Antibody substitutions against a RelE/ParE family toxin

The target was a bacterial type II toxin-antitoxin system RelE/ParE family toxin.

Target sequence: MVLFVVMGKSRKKVPAVFYRSDSGSEPVREWLLACAVEDRKSIGADIKTVEFGWPVGMPVCRPMKDGLYEVRTNLTDKRIARVLFCFHDGNMVLLHGFIKKSQKTPKPDLDLAKKRKKEVENG

Starting antibody Fv, with heavy (HC) and light (LC) chains each numbered sequentially: VH: QVQLVQSGAEVKKPGSSVKVSCKASGYTFDHGFISWVRQAPGQGLEYLGYIFPATGNINYNDKFKGRVTITADKSTSTAYMELSSLRSEDTAVYYCAREDPELLDEYTYVWGQGTMVTVSS VL: DVVMTQSPLSLPVTLGQPASISCRSSQSLLDSNGANEFYWFQQRPGQSPRRLIYKSSNRDSGVPDRFSGSGSGTDFTLKISRVEAEDVGVYYCMQNLYLDETFGQGTKLEIK

Co-folded model of the target and the binder:
Amino acid sequence: MVLFVVMGKSRKKVPAVFYRSDSGSEPVREWLLACAVEDRKSIGADIKTVEFGWPVGMPVCRPMKDGLYEVRTNLTDKRIARVLFCFHDGNMVLLHGFIKKSQKTPKPDLDLAKKRKKEVENG
Amino acid sequence: QVQLVQSGAEVKKPGSSVKVSCKASGYTFDHGFISWVRQAPGQGLEYLGYIFPATGNINYNDKFKGRVTITADKSTSTAYMELSSLRSEDTAVYYCAREDPELLDEYTYVWGQGTMVTVSS
Amino acid sequence: DVVMTQSPLSLPVTLGQPASISCRSSQSLLDSNGANEFYWFQQRPGQSPRRLIYKSSNRDSGVPDRFSGSGSGTDFTLKISRVEAEDVGVYYCMQNLYLDETFGQGTKLEIK
């Protein structure tokens, strides 16, 4: 408490960080770089909305089960980008990104995010 | 490509208020910060506050507590800064600035042309 | 508030010679992803400020390559490899990792 004034308040409500695997890869960063520039910018804008405005609900952010959350971005041709994340040590950790036309999060994508969440928590 | 156009110069009396507008074009208004910064003649840059229109989050510099009001109108892509209880020390050029924080791409930071506010009796 | 301290405050330079401006932050400006939320702005006489360098070392679009930024954490430097007449103006460092956003005092670059 004594240091509250000295520490300053961060402009970000919850900073976004990329999940990093044991090999040092950052799958969400790599996935974003592989997206078309227009798609990457749209997805980034919604992630930033969560970073700077948390708490944020639908239509931008959907809570999931077991401490997972999903940033949702409407793209052209009725595609929806999804970025699954969790909170850890005061950050939103970006676990897995994908683009589907379906409203439901496919089980393989959910399972991968759960696996990565456990790695972040044990790490 | 991003452009910010501010309202014209104003001459005000002490004790009155001024409201400066900042109209944005060429980008998505909601997903960036609109910050306000002033510069008294011959002086440096002084931050007043910001608004993040996507969420409505606002920050005011403690130095100006209670005198600054920042708002945004998404339908017209326009931000406003109002400074009340004007003093001669508030004579300055008032700038708006747009920051589009990006995760991976080039970071955009653009300034308006400035609005001269002169406070004199 | 995070204090940004520039040095020097006045910088007379001979045309064609290098120039160097330092900025020190009272707190580390590294964010959670290892990027410095630190920026350099140039204000030519009678003009609005313009961004030169973002995230400590990246040149903004249209900024000549004679401008470079370096440093991390608390200590940052702007260098101009060969000063030209158009470089006259005031240079400001800025941080926006912490509220409130803060600027250095400015460094006035002049041609001797």

All structures and binding effects described here were predicted by computation rather than measured.

Step 1 combined HC P101V and LC L99V. HC Pro101 lay against target Lys48 and Phe52, while LC Leu99 touched target Arg11 and paired backbones with Lys9. The pair was predicted to strengthen binding and was kept. HC Val101 lost a backbone hydrogen bond to Lys48, but LC Val99 added packing against Lys9, perhaps fitting that target loop better.

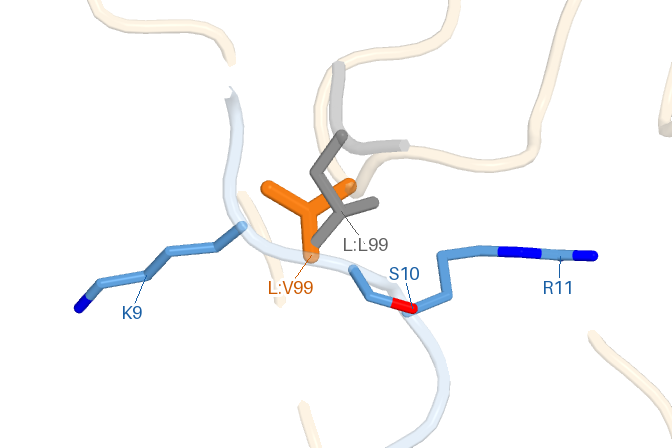
LC L99V beside target Lys9 and Arg11, with the old side chain gray, the new one orange and the target blue. Only one of the repeated predictions is pictured each time, with dashes for its possible hydrogen bonds; a bond that most other predictions lack is treated as absent in the text.

Step 2 made HC D105S and LC S32H. The aspartate formed a salt bridge with target Arg40, and the serine touched target Pro15. The calculation disfavored the change, and it was dropped. HC Ser105 made no lasting contact and LC His32 merely retained Pro15, so the lost bridge may have gone uncompensated.

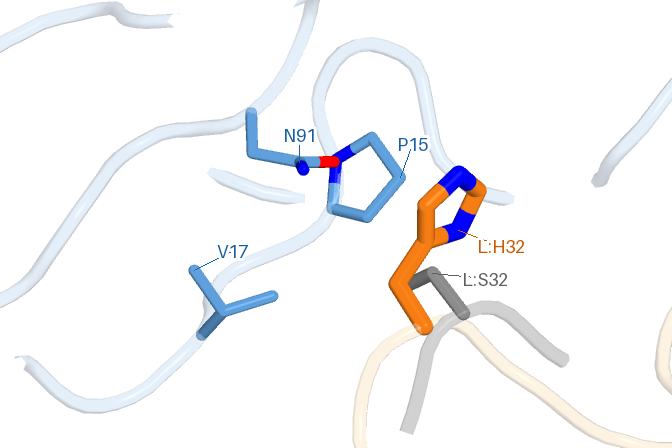
LC S32H near target Pro15, Val17 and Asn91.

Step 3 introduced HC F52Y and L103W. HC Phe52 rested on target Thr49 and Phe52, and HC Leu103 on target Phe18, Gly44, Ile47 and Lys48. The pair was predicted to destabilize the complex greatly. The tryptophan also reached target Leu32, but the tyrosine lost Thr49. Either larger side chain may have fitted poorly.

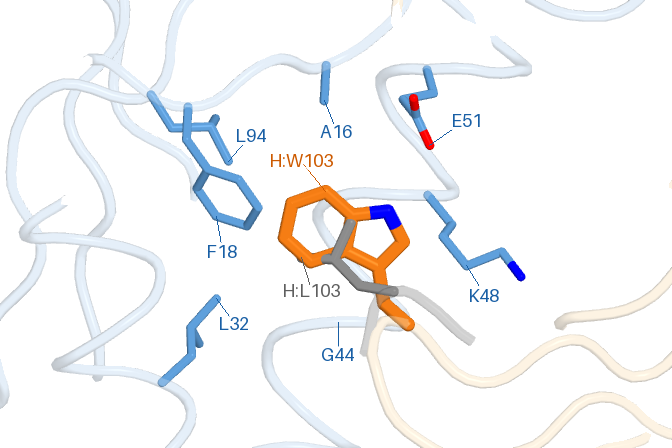
HC L103W among target Phe18, Leu32, Gly44 and Lys48.

Step 4 paired HC F52S, at the same ring, with LC V99N, where valine touched target Lys9 and Arg11. Affinity was expected to fall sharply. The serine only grazed target Thr49, the asparagine lost Arg11, and the antibody shifted. Small polar groups probably could not replace the nonpolar packing.

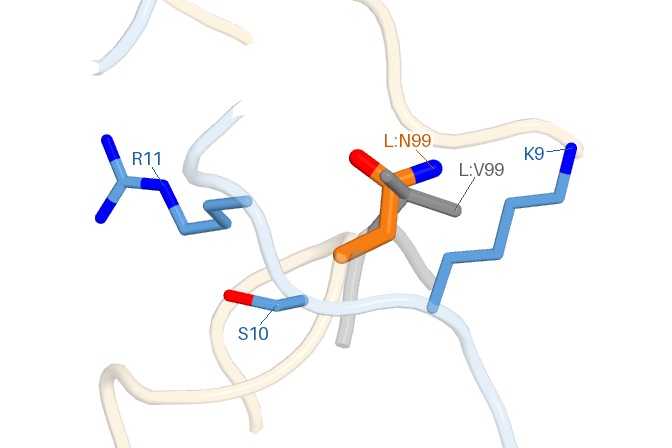
LC V99N beside target Lys9, Ser10 and Arg11.

Step 5 made HC F33A, HC L103K and LC L97Y. HC Phe33 contacted target Arg11 and Phe52, HC Leu103 lay by target Phe18 and Ile47, and LC Leu97 paired backbones with Arg11. The set was strongly disfavored by the calculation. No reliable bound arrangement emerged, so removing a ring and placing charge in a nonpolar patch were only possible causes.

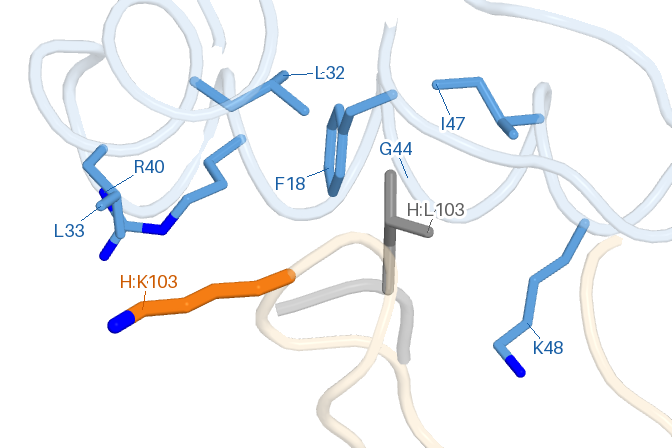
HC L103K with target Phe18, Ile47 and Lys48.

Step 6 tried HC N57Q and LC L97H, whose original residues hydrogen-bonded to the target backbone at Phe52 and Arg11, respectively. Predicted to be beneficial, both joined the best design so far. The same bonds persisted, so the contacts did not explain the gain.

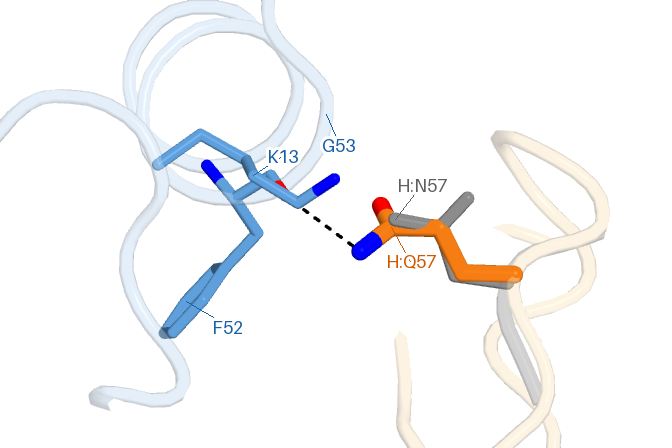
HC N57Q near target Lys13, Phe52 and Gly53.

Step 7 combined HC D105R, LC D31Q and LC V99Y. The aspartates formed salt bridges with target Arg40 and Lys12, respectively, and the valine touched target Lys9 and Arg11. Binding was predicted to weaken markedly. The tyrosine added target Ser10, but both bridges vanished. A more positive binder plausibly suited this basic surface poorly.

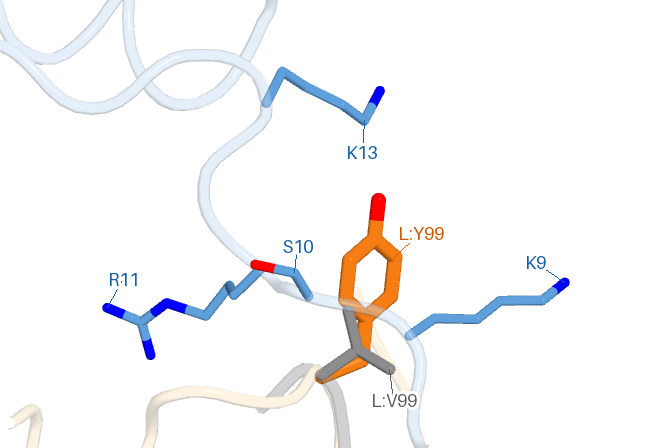
LC V99Y alongside target Lys9, Ser10 and Arg11.

Step 8 made HC F52L, at the ring against target Thr49 and Phe52, and LC A35N, at a position without steady target contact. The pair was predicted to be highly deleterious. The asparagine stayed unengaged and the leucine only brushed target Phe52, suggesting that hydrophobicity could not stand in for a broad, flat ring.

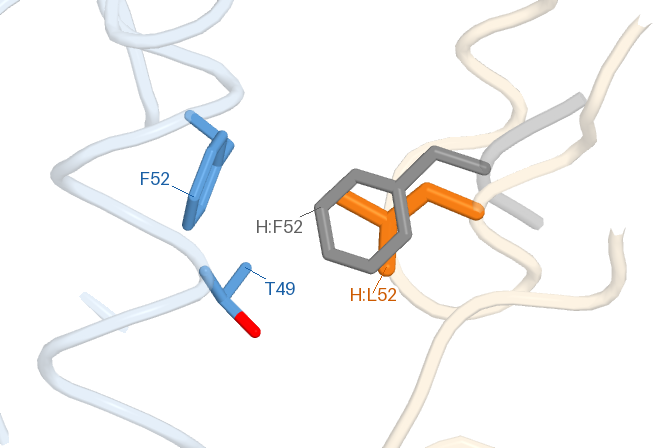
HC F52L facing target Thr49 and Phe52.

Step 9 brought together HC F52I, L103I and D105T with LC Y98M. The HC residues contacted the target from Arg40 to Phe52, plus Phe18, and the tyrosine touched target Gly8 and Lys9. The calculation strongly disfavored the set. Methionine added target Ser10, but HC Ile52 lost Thr49, HC Ile103 lost Ile47 and HC Thr105 could not form the Arg40 salt bridge. These losses probably accumulated.

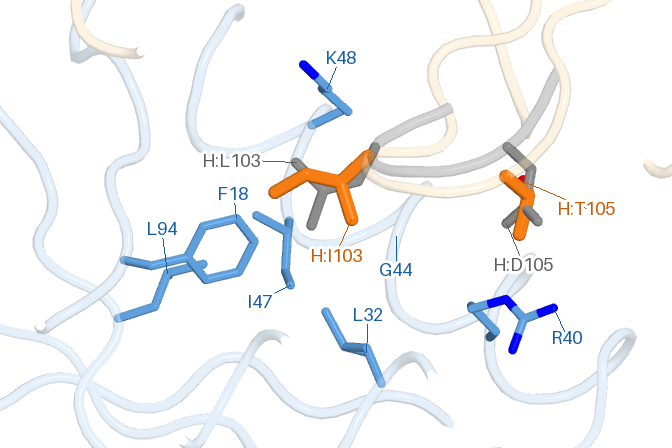
HC L103I and D105T near target Phe18, Arg40 and Ile47.

Step 10 introduced HC V101T, LC N33Y and LC N96D. The valine touched target Lys48 and Phe52, LC Asn33 bonded to the backbone of target Ala16, and the LC Asn96 backbone bonded to target Arg11. Affinity was expected to drop substantially. The aspartate gained a salt bridge to Arg11, but both hydrogen bonds and the valine's Phe52 contact disappeared, apparently outweighing it.

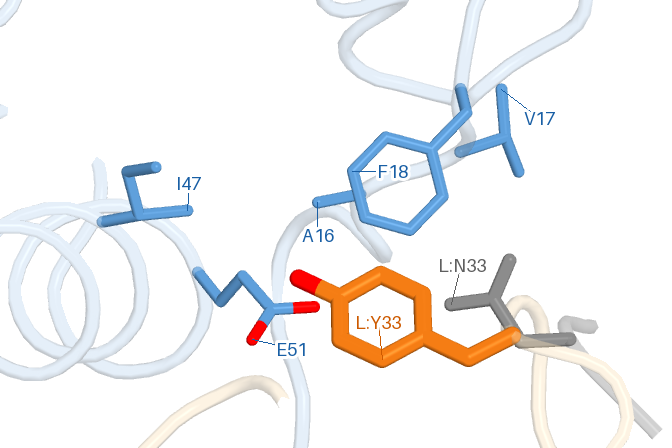
LC N33Y beside target Ala16, Val17 and Phe18.

Step 11 paired HC T55L with the reversion HC Q57N. The threonine touched target Gly53, and the glutamine bonded to the backbone of target Phe52. This was predicted to destabilize the complex. Leucine contacted target Thr49 instead, and asparagine missed the bond. Since asparagine had made it earlier, the neighboring leucine may have altered the loop's placement.

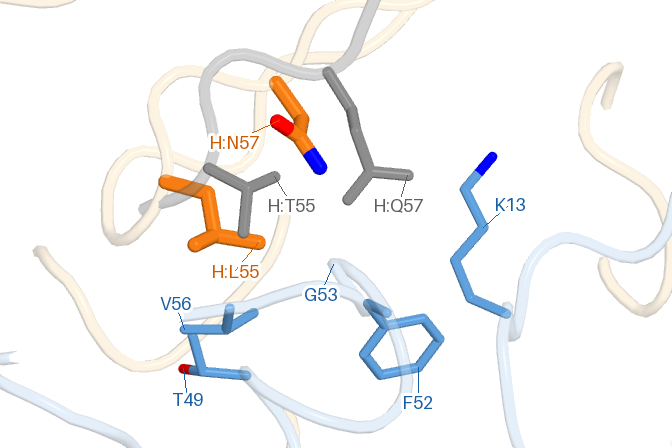
HC T55L and Q57N near target Thr49, Phe52 and Gly53.

Step 12 made HC F52P and LC Y98D, replacing one ring on target Thr49 and Phe52 and another on target Gly8 and Lys9. Predicted binding weakened greatly. Both new residues made only glancing contact and the antibody sat differently, suggesting that one or both rings helped orient it.

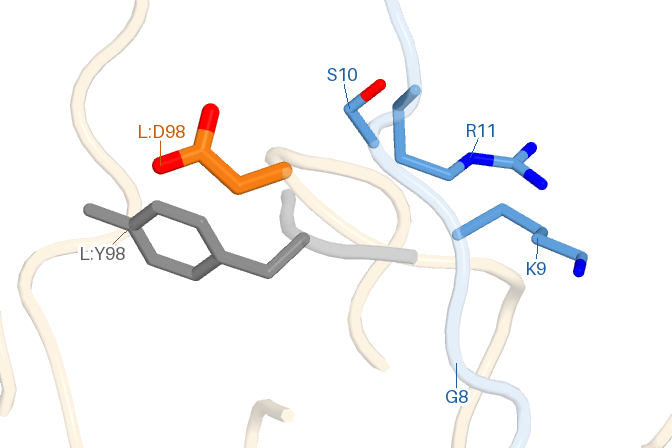
LC Y98D along target Gly8 through Arg11.

Step 13 combined HC E102L with LC Q27D, S32R and Y98M. In that order, the old residues touched target Lys41, Met7, Pro15, and Gly8 with Lys9. The set was predicted to be strongly deleterious. Arginine gained hydrogen bonds to target Asp89 and Asn91, and methionine kept its partners, but leucine scarcely reached the target and aspartate lost Met7. Removing an acid near Lys41 may have contributed.

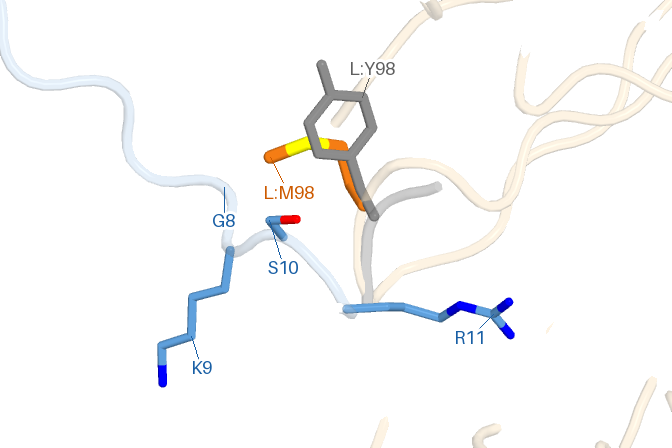
LC Y98M along target Gly8 through Arg11.

Step 14 made HC D105G with LC S32V, A35N and N96T. The aspartate bridged to target Arg40, the serine touched target Pro15, the alanine had no steady partner, and the asparagine met target Arg11. The set was expected to enhance affinity and was carried forward. LC Val32 added target Val17, LC Thr96 added a side-chain hydrogen bond to Arg11, and HC Asp100 now bridged to target Lys48. HC Gly105 and LC Asn35 made no steady contact, so these gains presumably offset the lost Arg40 bridge and some lost HC packing.

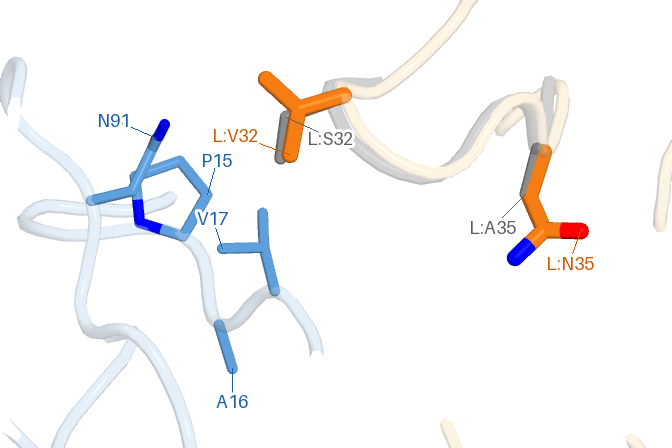
LC S32V and A35N near target Pro15 and Val17.

Step 15 tried HC F52L, HC I58T and LC E101L. Only the phenylalanine had steady contacts, with target Lys48, Thr49 and Phe52. The calculation disfavored the set relative to the best design so far. LC Leu101 reached target Arg11, but HC Leu52 only skimmed the helix, again suggesting a need for the ring.

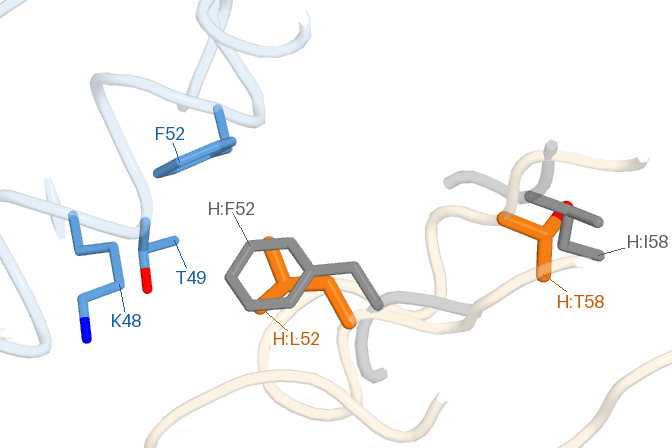
HC F52L and I58T with target Lys48, Thr49 and Phe52.

Step 16 introduced HC P53L, LC E37H and LC S56A. Only the glutamate engaged the target, through a salt bridge with Lys12. The set was predicted to stabilize the complex and was kept. Histidine gave up the bridge, and the other two remained out of contact. However, HC Ala54 now met target Thr49 and HC Gln57 bonded to the backbone of target Gly53, so replacing proline may have let this loop settle closer.

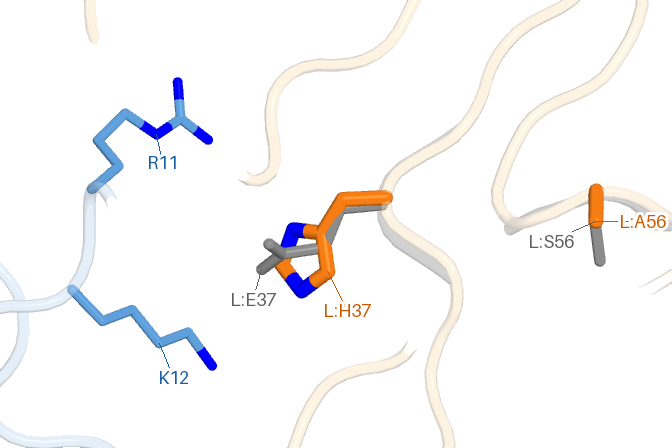
LC E37H and S56A with target Arg11 and Lys12.

Step 17 paired HC Y50V and F52Y. The old tyrosine lay against target Arg11, and the phenylalanine against target Thr49 and Phe52. The pair was expected to reduce affinity greatly. HC Tyr52 kept both partners, but HC Val50 hardly reached Arg11, and the contacts just gained by HC Ala54 and Gln57 disappeared. Either the smaller side chain or the added hydroxyl could have been responsible.

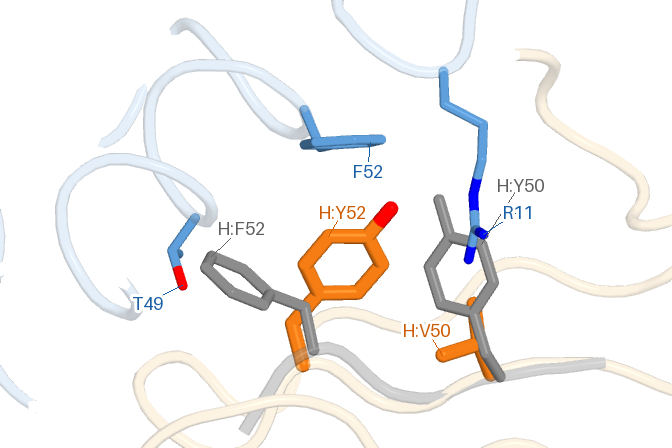
HC F52Y and Y50V near target Arg11, Thr49 and Phe52, with the old binder overlaid on the new pose.

The best design overall came from step 16 and was strongly favored over the start, with a confidently predicted interface. It carried HC P53L, N57Q, P101V and D105G, and LC S32V, A35N, E37H, S56A, N96T, L97H and L99V.

Final sequence: VH: QVQLVQSGAEVKKPGSSVKVSCKASGYTFDHGFISWVRQAPGQGLEYLGYIFLATGQINYNDKFKGRVTITADKSTSTAYMELSSLRSEDTAVYYCAREDVELLGEYTYVWGQGTMVTVSS VL: DVVMTQSPLSLPVTLGQPASISCRSSQSLLDVNGNNHFYWFQQRPGQSPRRLIYKASNRDSGVPDRFSGSGSGTDFTLKISRVEAEDVGVYYCMQTHYVDETFGQGTKLEIK

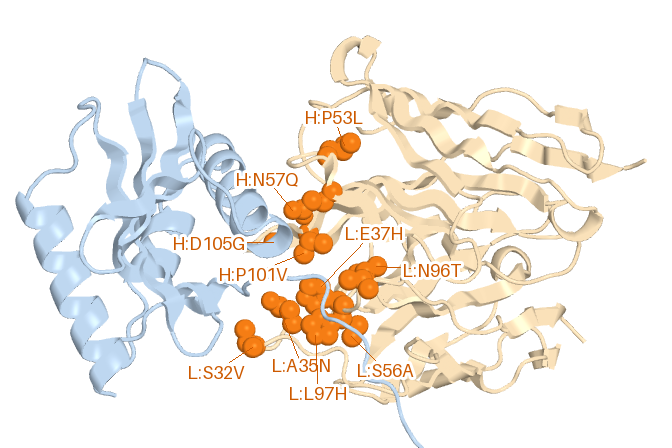
The final complex, with the target pale blue, the binder pale orange and substituted side chains as orange spheres.

No substitution was tested alone, so the lessons remained inferences. On the target's helices, the predictions favored phenylalanine at HC 52 against Thr49 and Phe52, glutamine at HC 57 reaching the backbone, and leucines at HC 103 and 104 in the nonpolar patch around Phe18. Along the target loop from Gly8 to Arg11, they favored aromatic HC Phe33, HC Tyr50 and LC Tyr98, hydrogen bonding from LC Thr96, and backbone pairing through LC 97 and a compact LC Val99. LC Val32 and Asn33 supplied packing and a hydrogen bond on the adjoining strand.

The favored design also placed acids at HC 99, 100 and 102 and LC 31, opposite target Arg11, Lys48, Lys41 and Lys12, although the bridges from HC 105 and LC 37 were dispensable alongside other gains. The predictions argued against combinations that added lysine or arginine, removed interface rings or altered HC Leu103, and most consistently against those that replaced HC Phe52.